# Fitting a helical minibinder to a glycosyltransferase surface

A protein surface that mixes exposed hydrophobic side chains, charged groups and free backbone hydrogen-bonding sites poses an awkward problem: a binder must cover the nonpolar atoms without depriving the polar ones of partners. The target here, a glycosyltransferase from Bacteroidota, presented such a surface to a 78-residue minibinder. All structures and binding effects described were computed, and none was measured.

Target sequence: MTKKAKRALIIFVRNPEKGKVKTRLAKTLGEDQALAIYKALLAKTRTVAEGVDALRLLFYSVQVREDDDWPGSKFEKRQQQGNDLGERMAHAFEVALNLADAAIIVGSDIAQINTSIIEQAFAKLSSHDYVIGPALDGGYYLLGMKRPSPELFRGMEWSTNQVAKITQERILETGGTLAFAPTLSDIDFAEDWEKHGWEI

Starting binder: SFSLAEYEAIADALFAKMQKLPKEEAAKYLPEVIELLEKQLAEGKIGDKSLELAQFVPLYFEDPKAQDVSKRYIAAAQ

Predicted starting complex, target first:
């Protein structure tokens, strides 16, 4: 009988292709700079994730890449599955929670992310059913749970500023307890990168 | 006035209670939340439990006063 890990960290990435990532940034900074910024965010996310004491599950939006900067010795690589972001996240949590007692998903768009934020979020799951890291745009950059919860993802309008609000409401309406990671900003516009970025 | 530890205990208890109540019943505690956060801001006493409460309130309730004090608290905690 295989023992479960205590923690799984789910990392969602988009394959870094010019013209297909950070398109709002590309409108003001050009596609080359937008790609460079996304690659910088990926490198930061990778370094942060390597420091987290967890099984690391890297989910690619387009295609798994065995030959990229993410070492297969430290990251179990998988394809995102589902027709929308909600289905993809629900599937990723189903996979992770089959392998571990607790799971946290993070994206790849947060310049201010660090290992301590993720470790403290896992610590909060010892005494709460869920943890959420709100993004300033009304989404979240981090969500954690200890059981598959596909109800949190169904029918969500992911392009709105209501995502974190509705997720919290769903958690509390089912009787779940909730803790918070710090509120952080996504990198979506040139001003975000000016404020929180670094020299590439 | 209260020590930071006393403020944190009050915030922790409020957050736990409000999470377990129906939304309309939880909203009855908003005046208490507003007073708690305002006092802490005025005294310069910022704590982690009150910060969680300040993150919770604007995501769950539409009350303008609670929204305002919570956003000021989040800013003070950076």

The site comprised target strand residues, including Leu178 and Phe180, and helical residues, including Lys124, Lys165, Gln168, Glu169 and Leu172. The binder met it mainly with Phe15 and Gln19 from helix 1 and with Glu52, Gln55, Phe56, Leu59 and Tyr60 from helix 3. Each mutant was made from the best design so far and compared with it. Residues numbered above 100 belong to the target.

## The contact faces of helices 1 and 3

The predicted effect of Q19M, in helix 1, was unfavorable for binding. Gln19 had rested against target Leu172 and Leu178 and hydrogen-bonded to the Leu178 backbone. Methionine touched Leu172 and Thr177 but had no amide to supply that bond, which probably explained the loss.

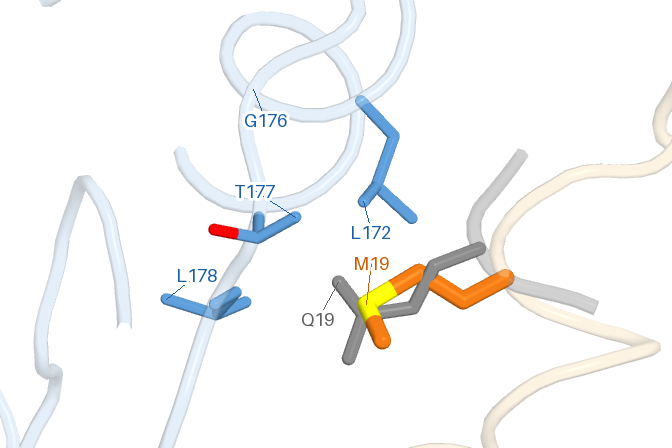
Q19M beside target Leu172, Thr177 and Leu178, with the old side chain in gray, the new one in orange and target residues in blue. The close-ups each come from a single predicted structure, whose polar contacts are dashed; the discussion ignores those that don't recur across predictions.

Introduced together into helix 3, E52D and F56D were a large predicted setback. Glu52 had formed a salt bridge with target Lys124 and a hydrogen bond to the Phe180 backbone, while Phe56 covered Gln168, Leu172 and Phe180. The mutant could not be placed reliably. Shorter reach at 52 or charge against nonpolar surface at 56 could have been responsible.

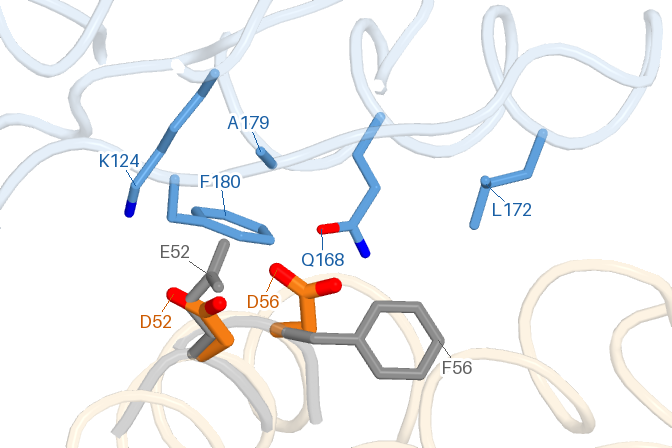
E52D and F56D laid onto the earlier pose, near target Lys124, Gln168, Leu172 and Phe180.

L59Q, placed in helix 3, shifted modelled binding unfavorably. Leucine had lain against target Gln168 and Phe180. Glutamine kept the Gln168 contact and added a hydrogen bond to the Lys165 backbone, but left Phe180. The new bond apparently did not repay the lost hydrophobic contact.

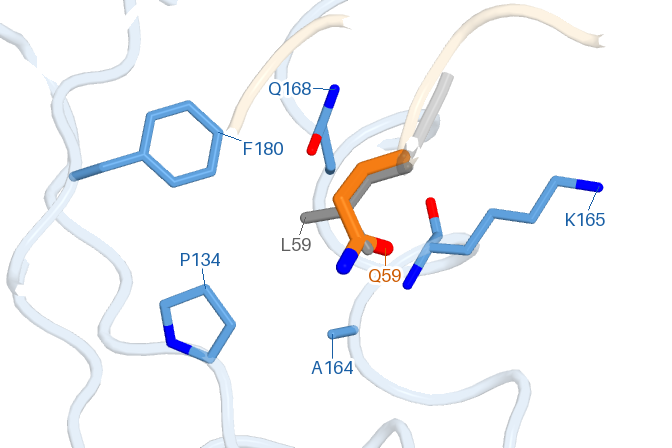
L59Q among target Lys165, Gln168 and Phe180.

F56D with E62Q was predicted to be a severe impairment, and no dependable bound arrangement emerged. The mutations removed both the ring that covered target Leu172 and Phe180 and the loop charge that paired with Lys165. Both mutants containing Asp56 had thus fared badly, although neither isolated it.

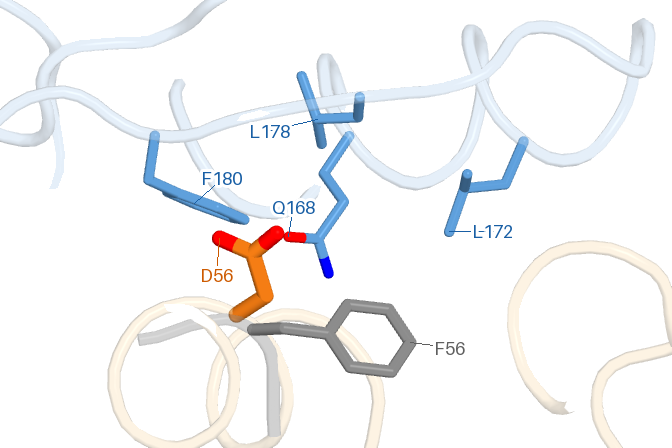
F56D laid onto the earlier pose, near target Gln168, Leu172 and Phe180.

L59K made predicted binding much weaker and left the binder's position uncertain. Lysine brought a positive charge to the spot where leucine had met target Phe180, close to Lys165. Together with L59Q, this suggested that position 59 needed a nonpolar side chain.

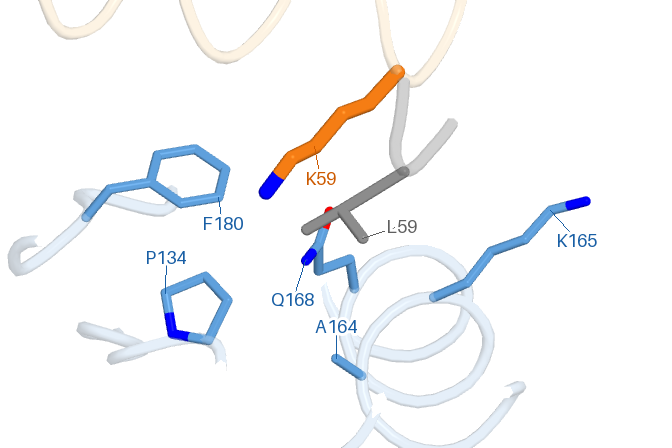
L59K near target Ala164, Lys165 and Phe180.

The computed effect of Q19D was strongly unfavorable, with no trustworthy model of the complex. Aspartate is shorter than glutamine and ordinarily cannot donate a hydrogen bond. It probably gave up the link to the target Leu178 backbone while setting a charge beside Leu172.

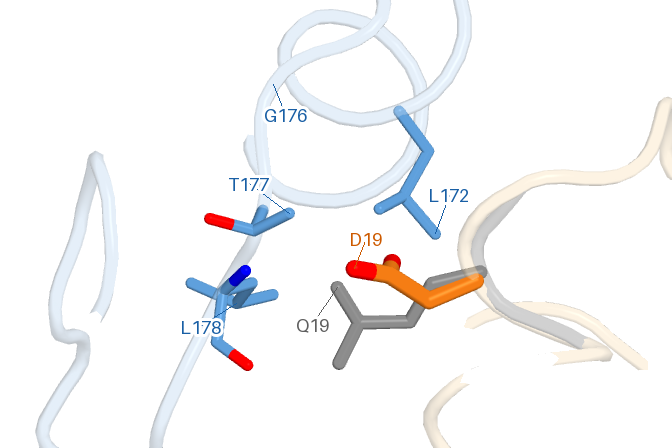
Q19D laid onto the earlier pose, near target Leu172 and Leu178.

Introduced alone, F56V was a major setback for predicted binding, and the mutant found no well-defined placement. Valine is hydrophobic but short and branched at its beta carbon. It may have fitted poorly where the ring had met target Gln168, Leu172 and Phe180, or destabilized helix 3. The starting binder remained the best design so far.

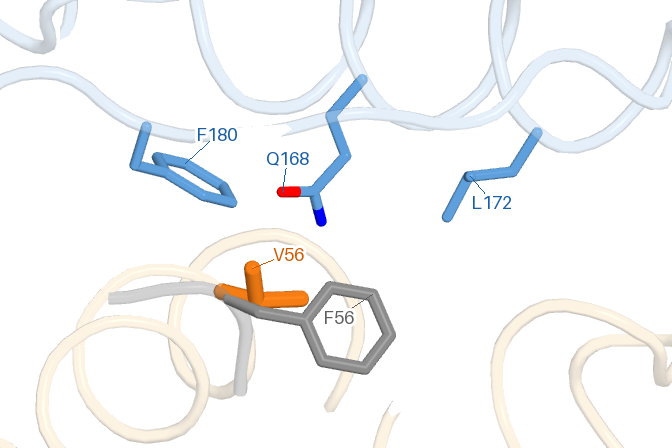
F56V laid onto the earlier pose, near target Gln168, Leu172 and Phe180.

## Helical positions outside the contact face

A27K in helix 2 and P58K in helix 3 together shifted predicted binding favorably, and both were carried forward. Neither position touched the target consistently, before or after. Elsewhere, binder Glu52 gained contact with Phe180, while Gln19 lost its packing against Leu178 and Phe56 against Leu172. These changes did not explain the gain. Replacing proline may have steadied helix 3, but that mutation was not tested alone.

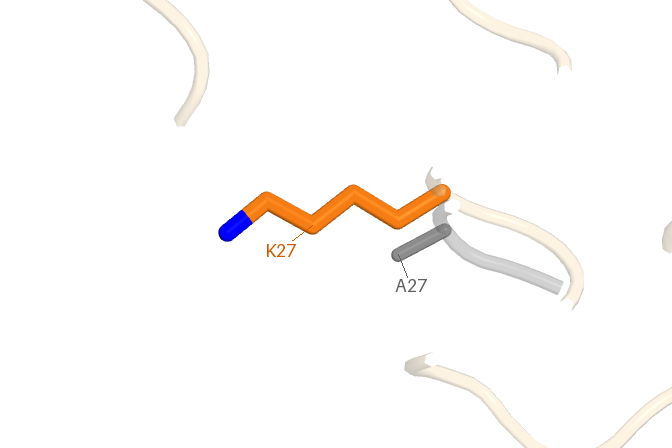
A27K, with no target residue close enough to be drawn.

E8D, in helix 1, was a probable wash in the calculations and was not kept. Neither acid made lasting contact with the target, and the shorter side chain preserved the charge.

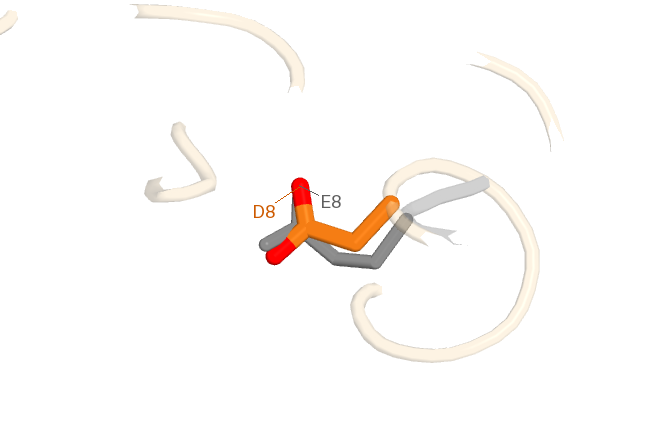
E8D, with no target residue within drawing range.

## Around target Phe180 and Leu172

L59Y with Y60S made modelled binding weaker. In the best design so far, Leu59 lay against target Pro134, Ala164 and Phe180, and Tyr60 against Gln168, Glu169 and Leu172. Tyr59 exchanged Phe180 for Lys165, while Ser60 offered only a hydrogen bond to Gln168. Binder Gln55 and Ile74 gained contacts with Thr183, apparently too little to offset the lost hydrophobic cover.

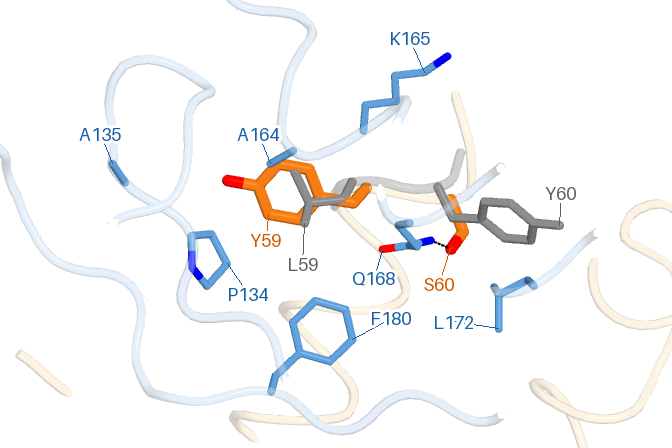
L59Y and Y60S near target Pro134, Lys165, Gln168, Leu172 and Phe180.

The predicted effect of Q19Y with Q78Y was highly unfavorable, leaving no credible docked structure. The binder's terminal Gln78 had only grazed target Thr183, whereas Gln19 had bonded to the Leu178 backbone. A bulky ring at 19 was therefore the likelier cause, though an unproven one.

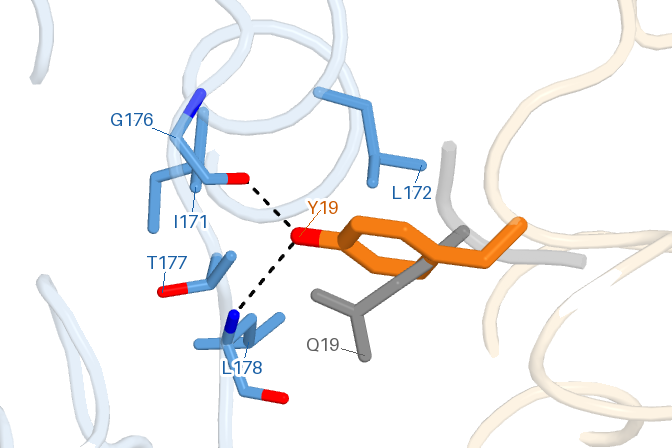
Q19Y near target Leu172, Thr177 and Leu178.

Introduced together, E52Q and F56Y were neutral for computed binding and were not retained. Gln52 lost the salt bridge to target Lys124 but kept the hydrogen bond to the Phe180 backbone, and binder Asp48 took up the pairing with Lys124. Tyr56 still covered Phe180, also touched Leu172 and made a backbone hydrogen bond to Gln168. Preserved and substitute contacts plausibly balanced the loss.

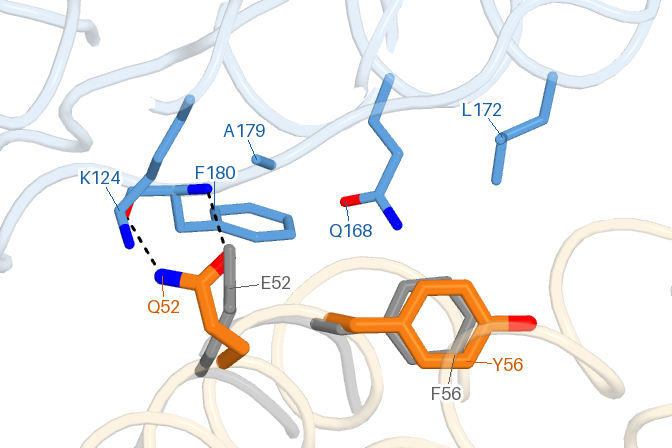
E52Q and F56Y near target Lys124, Gln168, Leu172 and Phe180.

E52Y with Y60H was computed to be a serious impairment, and the binding geometry was unresolved. Tyrosine lacked the charge with which Glu52 had engaged target Lys124 and may not have reproduced its backbone bond. Histidine offered less surface than Tyr60 had laid against Gln168, Glu169 and Leu172. Either change could have mattered.

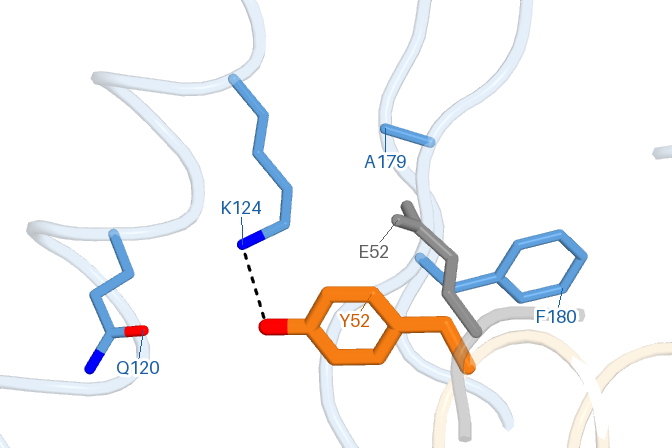
E52Y near target Lys124, Ala179 and Phe180.

F56S with L59I made predicted binding essentially no different, and the pair was set aside. Ser56 hydrogen-bonded to target Gln168 and still touched Phe180. Ile59 retained Pro134, Ala164 and Phe180 and added Lys165, although binder Gln55 lost its bond to Thr183. A ring at 56 was thus dispensable in this setting, perhaps because serine could form a side-chain bond that valine could not.

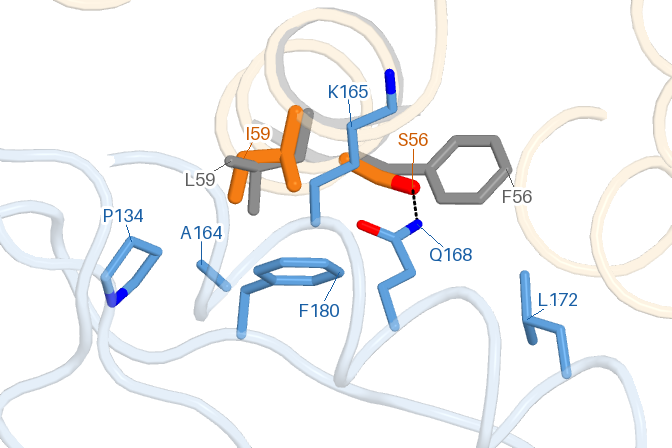
F56S and L59I near target Pro134, Ala164, Gln168 and Phe180.

The modelled effect of Q19R with Y60F was very unfavorable, and no reliable complex was obtained. Arginine replaced the amide that had bonded to the target Leu178 backbone with a longer, charged group, while phenylalanine removed only the hydroxyl of Tyr60. Earlier results cast suspicion on position 19, but the two effects were not separated.

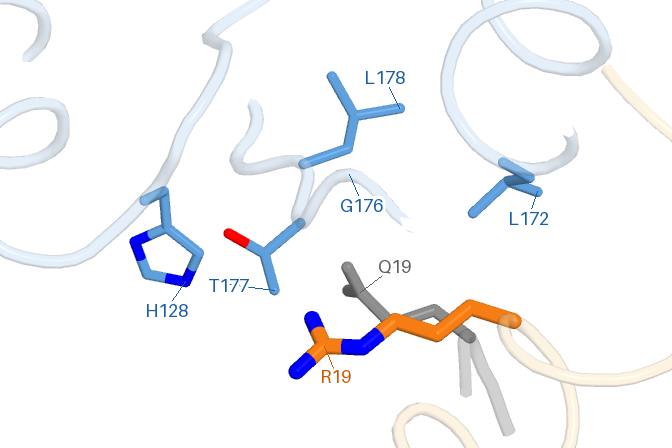
Q19R near target Leu172, Thr177 and Leu178.

Introduced into helix 3, F56N and L59D were a large setback for predicted binding, with the mutant's placement left in doubt. Both original side chains had covered target Phe180. An amide and a carboxylate would be costly to withdraw from water there, a likely reason for the result.

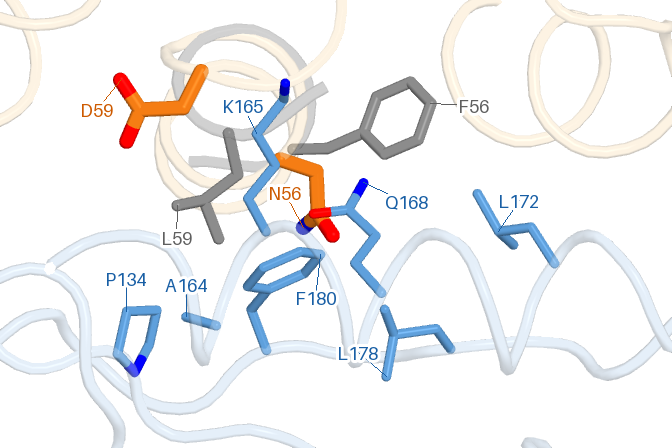
F56N and L59D laid onto the earlier pose, near target Pro134, Gln168 and Phe180.

## The interface rim and binder loops

G44N and Y60R, placed in the best design so far, shifted computed binding favorably, and both were kept. Loop position 44 had no steady target contact in either form. Arg60 kept tyrosine's contact with target Leu172 but lost those with Gln168 and Glu169. Binder Ile74 gained contact with Thr183, and Lys23 lost both its repulsive approach to Lys165 and its salt bridge to Glu169. These mixed changes offered no clear explanation.

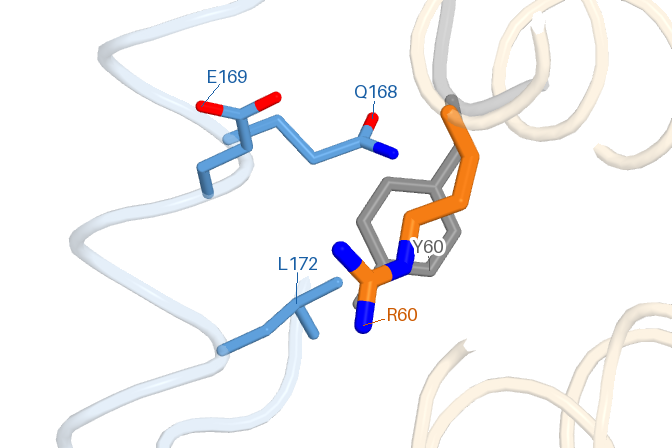
Y60R beside target Gln168, Glu169 and Leu172.

F2K, in the binder's N-terminal loop, was a predicted improvement and was retained. Neither side chain held a contact with the target. Binder Phe56 regained Leu172, while Lys23 again approached Lys165. The benefit was presumably indirect, and the contacts did not establish its source.

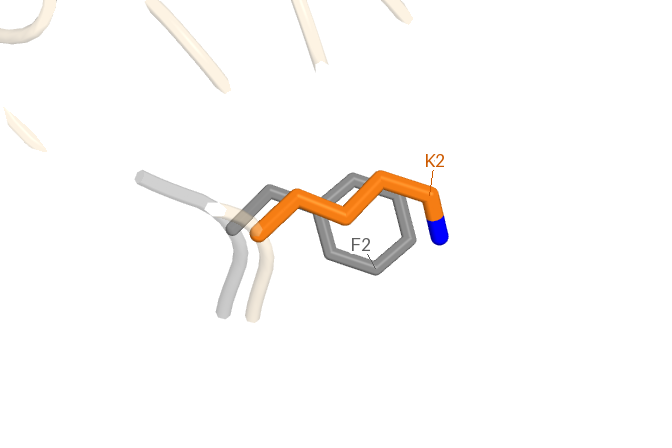
F2K, with no target residue near enough to be shown.

## The assembled interface

The best design overall carried F2K, A27K, G44N, P58K and Y60R. It was predicted to bind far better than the starting binder, with a confidently modelled interface. Of the mutated positions, only 60 contacted the target consistently.

Final binder: SKSLAEYEAIADALFAKMQKLPKEEAKKYLPEVIELLEKQLAENKIGDKSLELAQFVKLRFEDPKAQDVSKRYIAAAQ

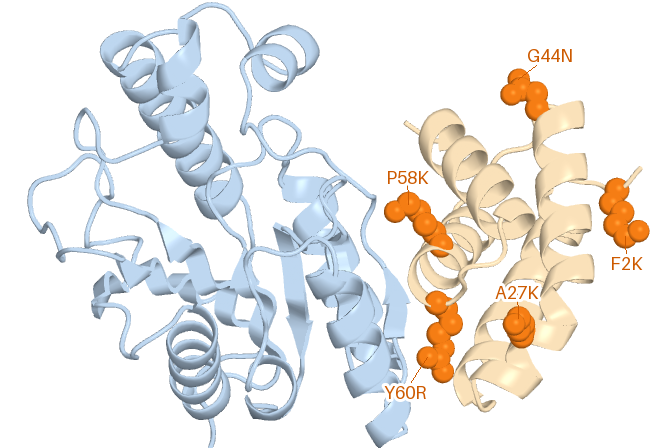
The final complex, with the target in pale blue, the binder in pale orange and side chains that differ from the start as orange spheres.

The predictions favored a binder that covered target Phe180 and Leu172 while hydrogen-bonding to the neighboring backbone. Binder position 19 was best served by glutamine, bonded to Leu178. Position 59 favored an aliphatic side chain against Phe180, either leucine or, alongside Ser56, isoleucine. Position 52 suited glutamate or, in one paired mutant, glutamine, both of which reached the Phe180 backbone. Position 56 suited phenylalanine, with tyrosine and serine tolerated in particular pairs, and position 60 accepted tyrosine or arginine, both long enough to touch Leu172. Binder Phe15 and Gln55 also lay against Phe180 but were never varied.

The predictions disfavored replacing Gln19, placing glutamine or a charge at 59, and using valine at 56. Aspartate or asparagine at 56, and aspartate or tyrosine at 52, appeared only in pairs that fared very poorly. The predicted gains came from keeping the central residues and changing the rim and positions outside the contact face.